Our target was human putative apolipoprotein(a)-like protein 2: GPSVQECYHSNGQSYRGTYFTTVTGRTCQAWSSMTPHQHSRTPEKYPNDGLISNYCRNPDCSAGPWCYTTDPNVRWEYCNLTRCSDDEGTVFVPLTVIPVPSLEDSFIQVA

We started from this nanobody, numbered sequentially along its chain: QVQLVETGGGLVQPGGSLRLSCTASGFPVRLYAMNWVRQAPGKGLEWLSRIGALRGTTKYADSVKGRFTISRDNAKNTLYLQMNSLQPDDTAVYFCARDLEPGGSDGFDFDSWGQGTQVTVSS

This is the structural model for those sequences.
């Protein structure tokens, strides 16, 4: 069967899976909750971004799916998800793992 | 302990260029949305530009689009603002700031600010 590795496409704005754990193993806070972290990324304000339960999402065009954490000392983290590869049968390598001189990265001058 | 330090401000003639630097310590700039903001004499804060975490998606206020370019050097942990075609209305104290949200907040909800660097555009 297919790999159980959870992944997202592009920057994850279209990700609608049910993963809810951050890169450090923290559990996500629900988007409708204001505890422990008060915030403005609510399902009411962002009704089309899939802000359901505590699932990892990207409602704000960040680098990948993320969430507020249930740890009151850590406001948010990126989720423990990788970008999907479009190359079937090849090793999955997310773009964010390999530093490349892309147009976005080329705005950063190497002094 | 998080620290941001701006440098590169100064006096420049209209039409001139400057590059501002913001060196960060205590965190890696590649993991945070980072912003440039300015405050002209006697005026409120004006948001200018943001660069997003990791991939570095950029956004600009209409007042500076096409003239200013935000960038960063992750190896030097430094944020830059290249300012071209400067005019007297660009005279202000320029701040870099770390955003509270990974994609950027709706206001000036930044959790760390630099001390600012003065840019003066006059003939």
């Amino acid at each position: 069967g297919p790999s159980v590795q959870e992944c997202y496409h592009s920057n994850g704005q279209s990700y609608r899976g049910t993963y809810f754990t951050t890169v450090t193993g923290r559990t996500c806070q629900a988007w409708s909750s204001m505890t422990p972290h008060q915030h403005s990324r609510t399902p009411e304000k962002y009704p089309n971004d899939g802000l359901i339960s505590n699932y990892c999402r990207n409602p704000d065009c960040s680098a990948g799916p993320w969430c507020y954490t249930t740890d009151p000392n850590v406001r948010w983290e990126y989720c423990n998800l990788t970008r999907c590869s479009d190359d079937e049968g090849t090793v999955f390598v997310p773009l964010t793992v390999i530093p490349v001189p892309s147009l976005e990265d080329s705005f950063i001058q190497v002094a | 302990q998080v620290q941001l330090v701006e440098t590169g401000g100064g006096l420049v003639q209209p039409g001139g260029s400057l590059r501002l630097s913001c060196t960060a310590s205590g965190f890696p700039v590649r993991l945070y949305a980072m912003n440039w903001v300015r405050q002209a004499p006697g005026k409120g804060l004006e948001w200018l530009s943001r660069i997003g975490a990791l991939r570095g998606t950029t956004k600009y206020a209409d007042s500076v689009k096409g003239r200013f370019t935000i960038s960063r050097d992750n190896a030097k942990n430094t944020l830059y603002l290249q300012m071209n075609s400067l005019q007297p209305d660009d005279t202000a104290v320029y701040f870099c700031a770390r955003d509270l949200e990974p994609g950027g907040s709706d206001g000036f909800d930044f959790d760390s600010w630099g001390q600012g660097t003065q840019v003066t555009v006059s003939s």

Every structure and outcome I describe came from computational prediction, and none was measured.

The first variant was Leu54Phe/Glu101Asp. The binder's Leu54, in CDR2, had rested against target Ala63, while Glu101, in CDR3, had packed against and hydrogen-bonded to target Tyr68 and formed a salt bridge with Arg75. Predicted binding improved, and this became the running best. Asp101 kept those partners with a shorter side chain, Phe54 reached target Phe92 as well as Ala63, and a shift in pose brought binder Leu31 onto target Tyr78. The larger ring may have buried more surface, but this variant alone could not separate the two mutations.

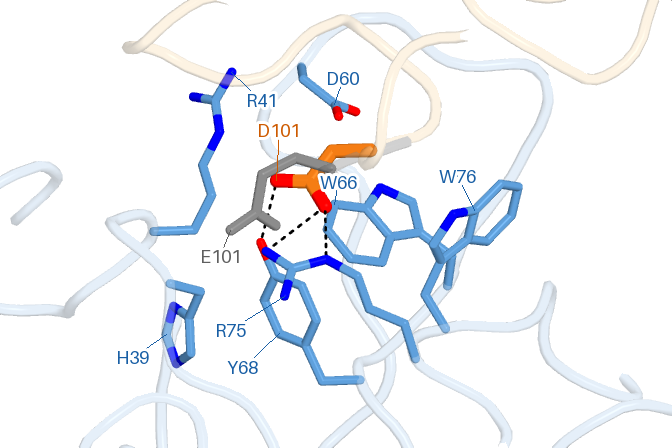
Glu101Asp, with the old side chain in gray, the new one in orange, and target residues including Tyr68 and Arg75 in blue. These views use one predicted model apiece and draw its polar contacts as dashes; a bond that most other predictions lack is treated as absent in the text.

Next, Asp101Glu restored the longer acid beside target Tyr68 and Arg75, leaving Phe54 in place. Against the running best, its predicted binding was judged equivalent, so Asp101 stayed. Glutamate held both partners and added a salt bridge to target Arg41, with no net benefit. Apparently either acid suited this positively charged patch, which pointed to Phe54 as the likelier source of the earlier gain.

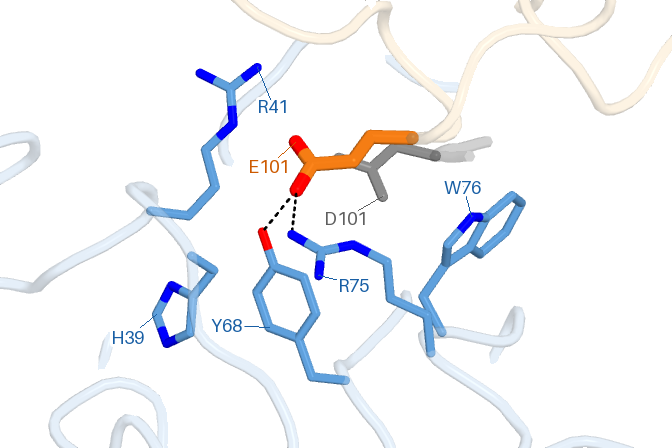
Asp101Glu among target His39, Arg41, Tyr68, Arg75 and Trp76.

Gly52Arg put a long, charged side chain at a CDR2 position that had made no lasting target contact. This form was predicted to grip less tightly and was dropped. The binder took a different pose, with Arg52 hydrogen-bonded to the backbone of target Asp60 but close to target Arg41. Repulsion between the two positive charges may have outweighed the new bond.

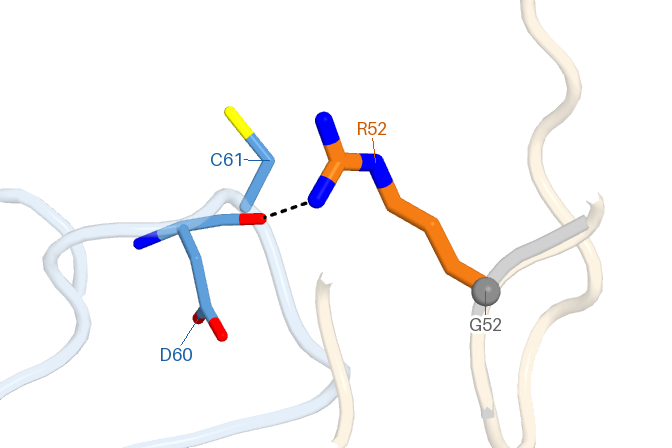
Gly52Arg near target Asp60 and Cys61, with the old binder laid onto the new pose.

Back in CDR3, Leu100Glu replaced a leucine that had leaned on target Arg75 and hydrogen-bonded through its backbone to Trp76. Modelled binding was essentially unchanged, and the leucine stayed. Glu100 preserved both interactions and added a salt bridge with Arg75. Here again an extra charge pair bought nothing, perhaps because it only repaid the cost of pulling the charges out of water.

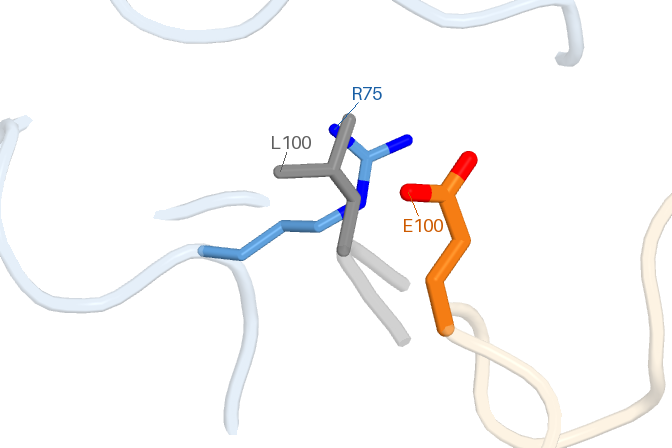
Leu100Glu beside target Arg75.

Phe54Ile exchanged the ring lying against target Ala63 and Phe92 for a smaller, branched hydrophobic group. Compared with the running best, its predicted binding was far worse. The binder could no longer be placed with confidence, so we had no reliable new contacts to read. Isoleucine branches right beside the backbone, and that shape may have fitted this loop poorly.

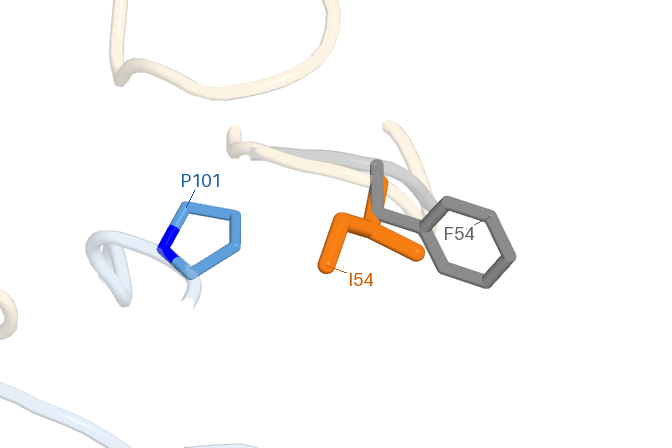
Phe54Ile with target Pro101, the old binder superimposed on the new pose.

One position earlier, Ala53Glu put an acid where a methyl group had touched target Ser62. This form was expected to hold the target less tightly, and it was set aside. Glu53 made hydrogen bonds to target Ser62 and Tyr78, but in a different pose. Plausibly the original arrangement had room only for something small, and the new bonds did not compensate for leaving it.

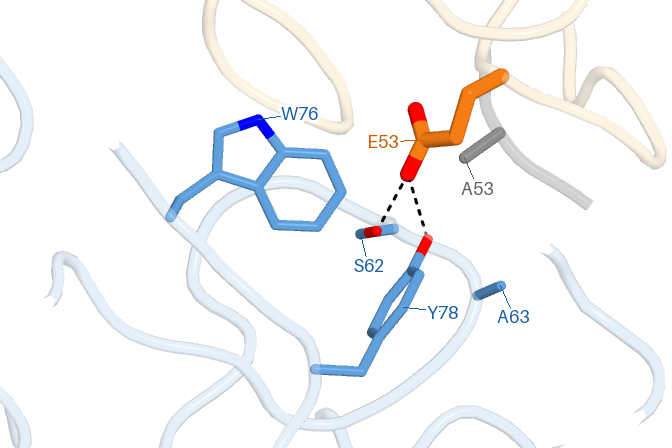
Ala53Glu with target Ser62, Ala63, Trp76 and Tyr78.

Pro102Phe changed the CDR3 proline that had nestled against target Ser62, Trp66 and Trp76. Predicted binding fell sharply, and no trustworthy pose emerged. Proline's compact ring stacks well against tryptophan and also restrains the backbone, so phenylalanine may have spoiled both the local fit and the shape of the loop.

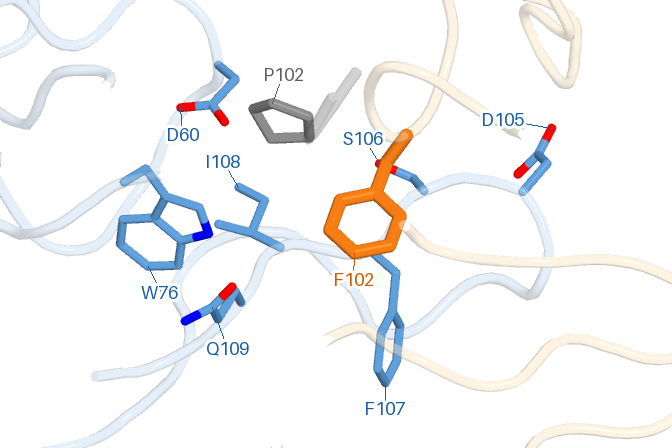
Pro102Phe with target residues including Asp60, Trp76 and Phe107.

Over in CDR1, Tyr32His altered another residue that had lain against target Trp76. Its computed binding was judged better than that of the running best, and His32 was carried forward with Phe54 and Asp101. The histidine still touched Trp76, in a shifted pose. A smaller ring may have let the surfaces settle together more comfortably, though the contacts themselves did not explain the gain.

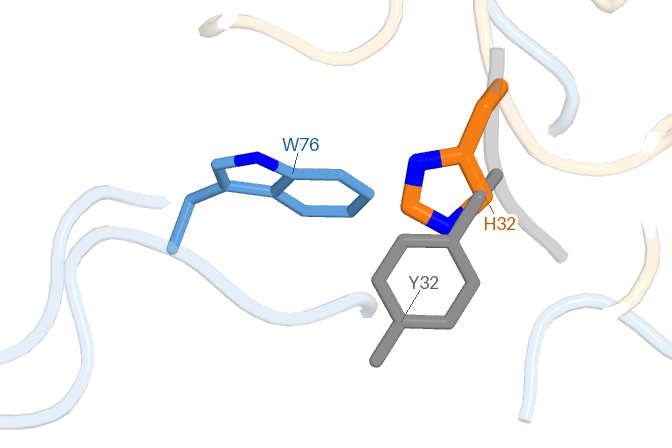
Tyr32His against target Trp76.

In this new running best, the binder's Phe54 sat against target Asn11 and Cys61, and Phe54Met replaced it with a flexible chain. This form was predicted to grip about as tightly, so Phe54 remained. Met54 touched target Ala63, Ser106, Phe107 and Gln109, with a backbone hydrogen bond to Ser106, while binder Ala53 left target Ser62. A long, adaptable hydrophobic side chain seemed able to stand in for the ring, although its longer list of partners brought no advantage.

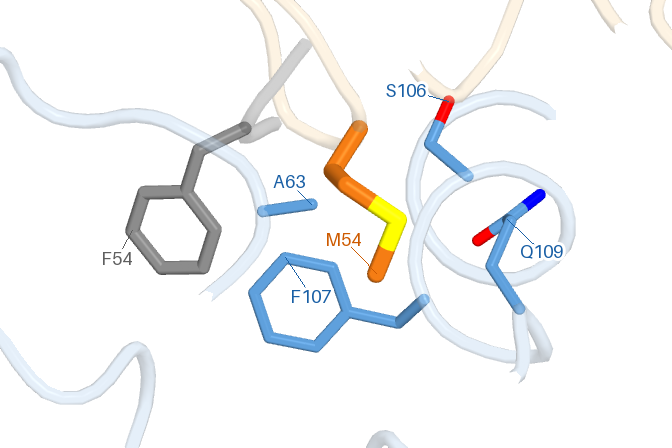
Phe54Met with target Ala63, Ser106, Phe107 and Gln109, the old binder overlaid on the new pose.

Phe54Thr/Pro102Trp changed two loops together, putting a small polar residue at the contact with target Asn11 and Cys61, and a bulky aromatic at the contact with Ser62, Trp66 and Trp76. Modelled binding was greatly reduced, and the binder's placement was too uncertain to interpret. We could not assign the loss to either mutation, though each echoed an earlier setback: branching beside the backbone at position 54, and a large ring at 102.

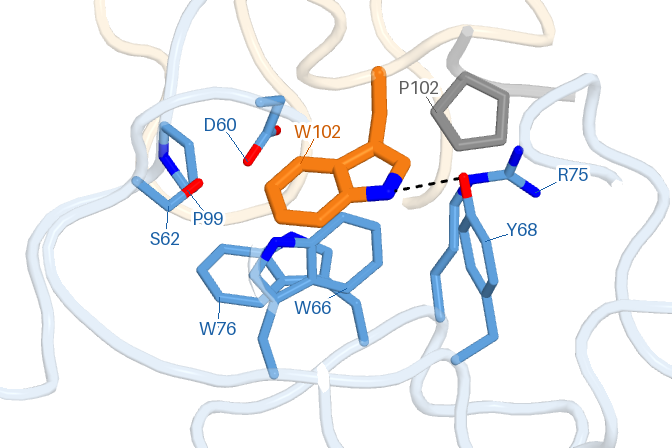
Pro102Trp with target residues including Ser62, Trp66 and Trp76.

Gly103Gln added a side chain to the CDR3 glycine whose backbone had hydrogen-bonded to target Asp60. Set against the running best, its predicted binding was much worse, with no dependable pose. Glycine can fit tight spaces and adopt backbone angles that other residues find costly, and either ability might have been needed to present that bond.

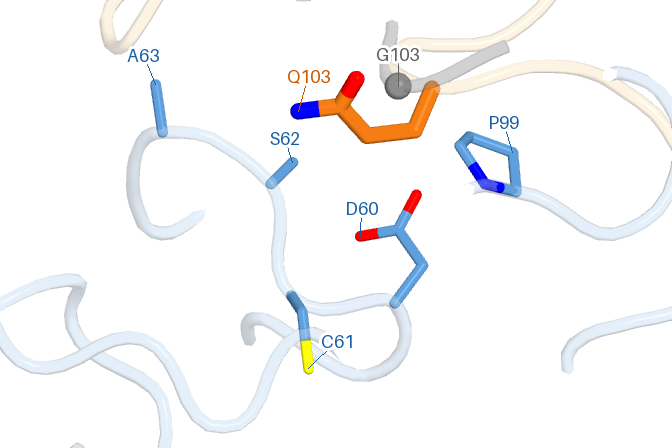
Gly103Gln near target Asp60, Cys61, Ser62 and Ala63, with the old binder laid onto the new pose.

Phe54Leu returned the starting residue to the position touching target Asn11 and Cys61. In the prediction, this form probably gripped less tightly, and it was not kept. Leu54 lay against target Ala63 and Val93, and the shifted binder picked up contacts toward the target's C-terminal end. Though uncertain, the result supported the idea that phenylalanine had helped in the first variant, perhaps through its greater reach.

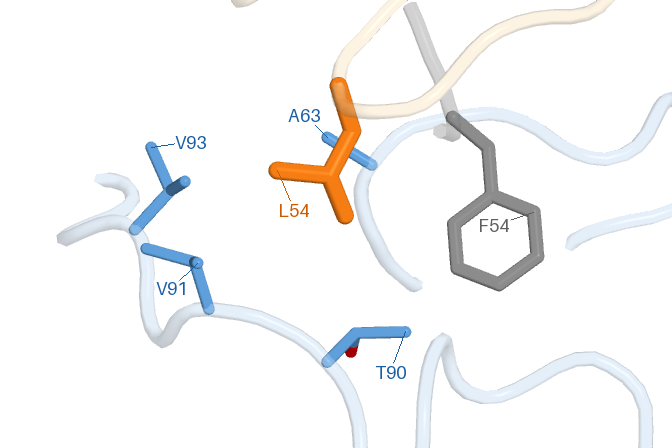
Phe54Leu with target Ala63, Thr90, Val91 and Val93, the old binder superimposed on the new pose.

Arg30Ser shortened a CDR1 residue that had formed a salt bridge with target Asp105 and touched target Ile108. Predicted binding was about the same, and Arg30 stayed. Ser30 had no persistent partner, while binder Phe54, Arg55 and Thr57 found contacts on that same C-terminal stretch of the target. Such easily traded interactions probably contributed little to holding the complex together.

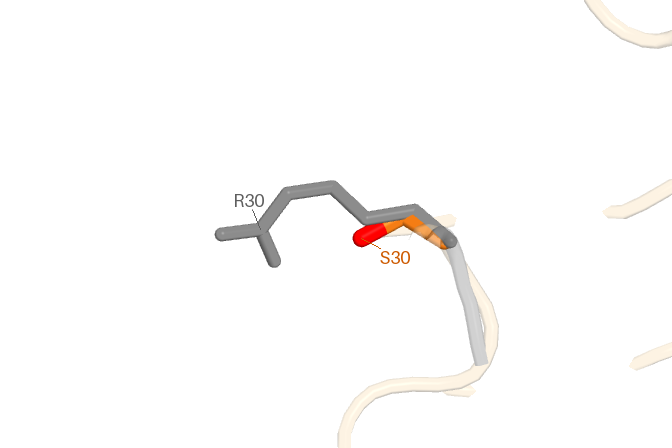
Arg30Ser, with the old binder overlaid on the new pose and no target residue near enough to draw.

Ser105Gln enlarged a CDR3 residue that had no consistent contact with the target. Its computed binding was judged far worse than that of the running best. Gln105 only grazed target Arg75, and as the pose shifted, binder Gly104 and Asp106 lost their hydrogen bonds to target Arg41 and Ser40, respectively. Binder Phe54 also left target Asn11. The small serine may have supported the loop shape that its neighbors needed.

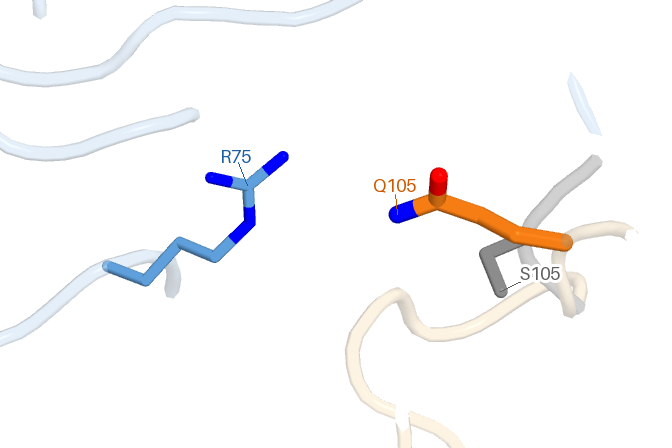
Ser105Gln beside target Arg75, with the old binder laid onto the new pose.

Phe108Leu trimmed another CDR3 residue without a regular partner on the target. This form was predicted to grip more tightly, and it became the running best. The pose shifted, but Leu108 made no lasting contact either, so the contacts offered no explanation. One possibility was an indirect effect on how CDR3 folded against the body of the nanobody.

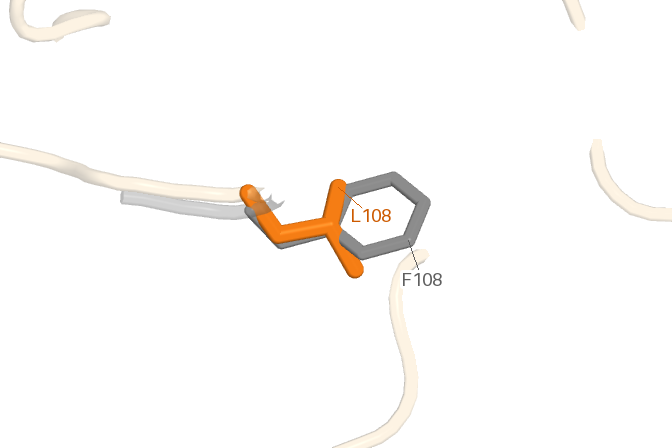
Phe108Leu, with the old binder superimposed on the new pose and no target residue close enough to show.

Leu31Ser put a small polar group in CDR1, where leucine had packed against target Tyr78 and made a backbone hydrogen bond to it. Expected binding dropped steeply. In a different pose, Ser31 merely brushed target Trp76 and Tyr78, and the hydrogen bond was gone. The leucine's hydrophobic packing had probably also held its backbone in position to make that bond.

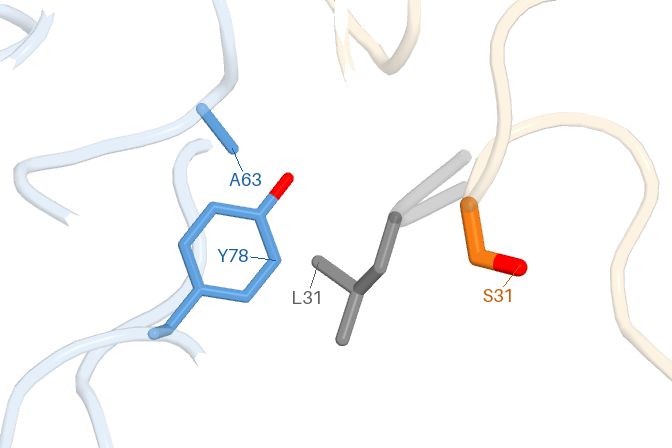
Leu31Ser with target Ala63 and Tyr78.

Pro102Asn placed a modestly sized polar residue where proline had met target Ser62, Trp66 and Trp76. Compared with the running best, its predicted binding was far worse, and no pose could be assigned reliably. Excess bulk alone therefore seemed unlikely to explain the losses at this position. What all the replacements lacked was proline's compact, backbone-locking ring.

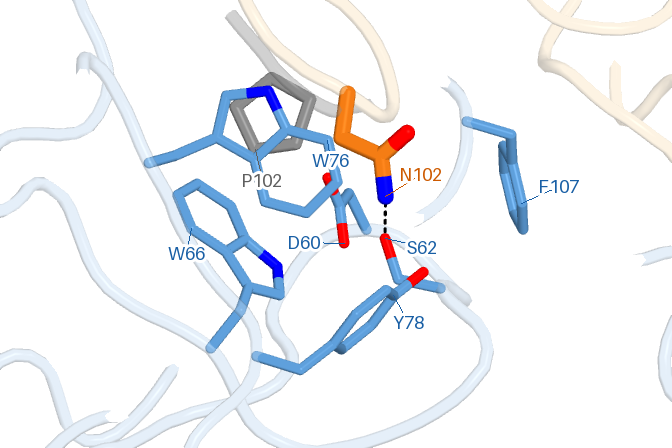
Pro102Asn with target residues including Ser62, Trp66 and Trp76.

So the best design overall was Tyr32His/Leu54Phe/Glu101Asp/Phe108Leu. Its predicted binding was far better than that of the starting nanobody, and its interface was modelled with moderate confidence.

This was its sequence: QVQLVETGGGLVQPGGSLRLSCTASGFPVRLHAMNWVRQAPGKGLEWLSRIGAFRGTTKYADSVKGRFTISRDNAKNTLYLQMNSLQPDDTAVYFCARDLDPGGSDGLDFDSWGQGTQVTVSS

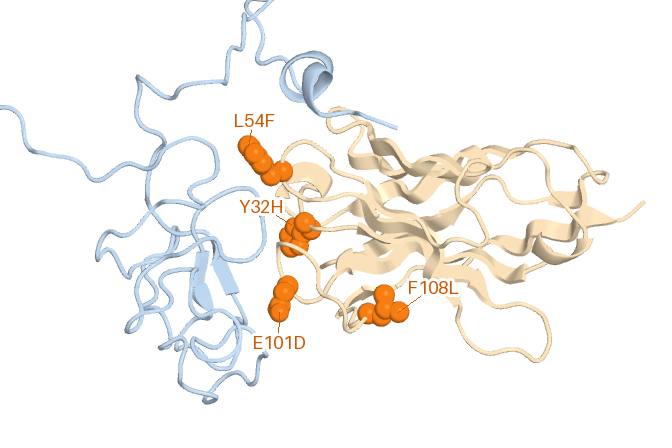
The whole final complex, with the target in pale blue, the binder in pale orange, and the side chains that differ from the start as orange spheres.

What, then, did this target want from a binder? The predictions favored a CDR3 with proline at 102 against target Trp66 and Trp76, followed by glycines whose backbones bonded to target Asp60 and Arg41, although Gly104 itself was never varied. They accepted either acid at binder position 101, facing target Tyr68 and Arg75, and either leucine or glutamate at 100. Away from direct contact, they preferred serine to glutamine at 105 and leucine to phenylalanine at 108.

In the binder's other loops, the predictions favored hydrophobic Leu31 on target Tyr78, histidine over tyrosine at 32 against target Trp76, a small Ala53 beside target Ser62, and phenylalanine or methionine at 54. They argued against replacing the binder's Pro102, enlarging Gly103 or Ser105, or introducing serine at 31, arginine at 52, glutamate at 53 or isoleucine at 54. Extra salt bridges and contacts with the target's C-terminal stretch brought no reliable predicted gain, and preserving the close fit around its aromatic residues appeared to matter more.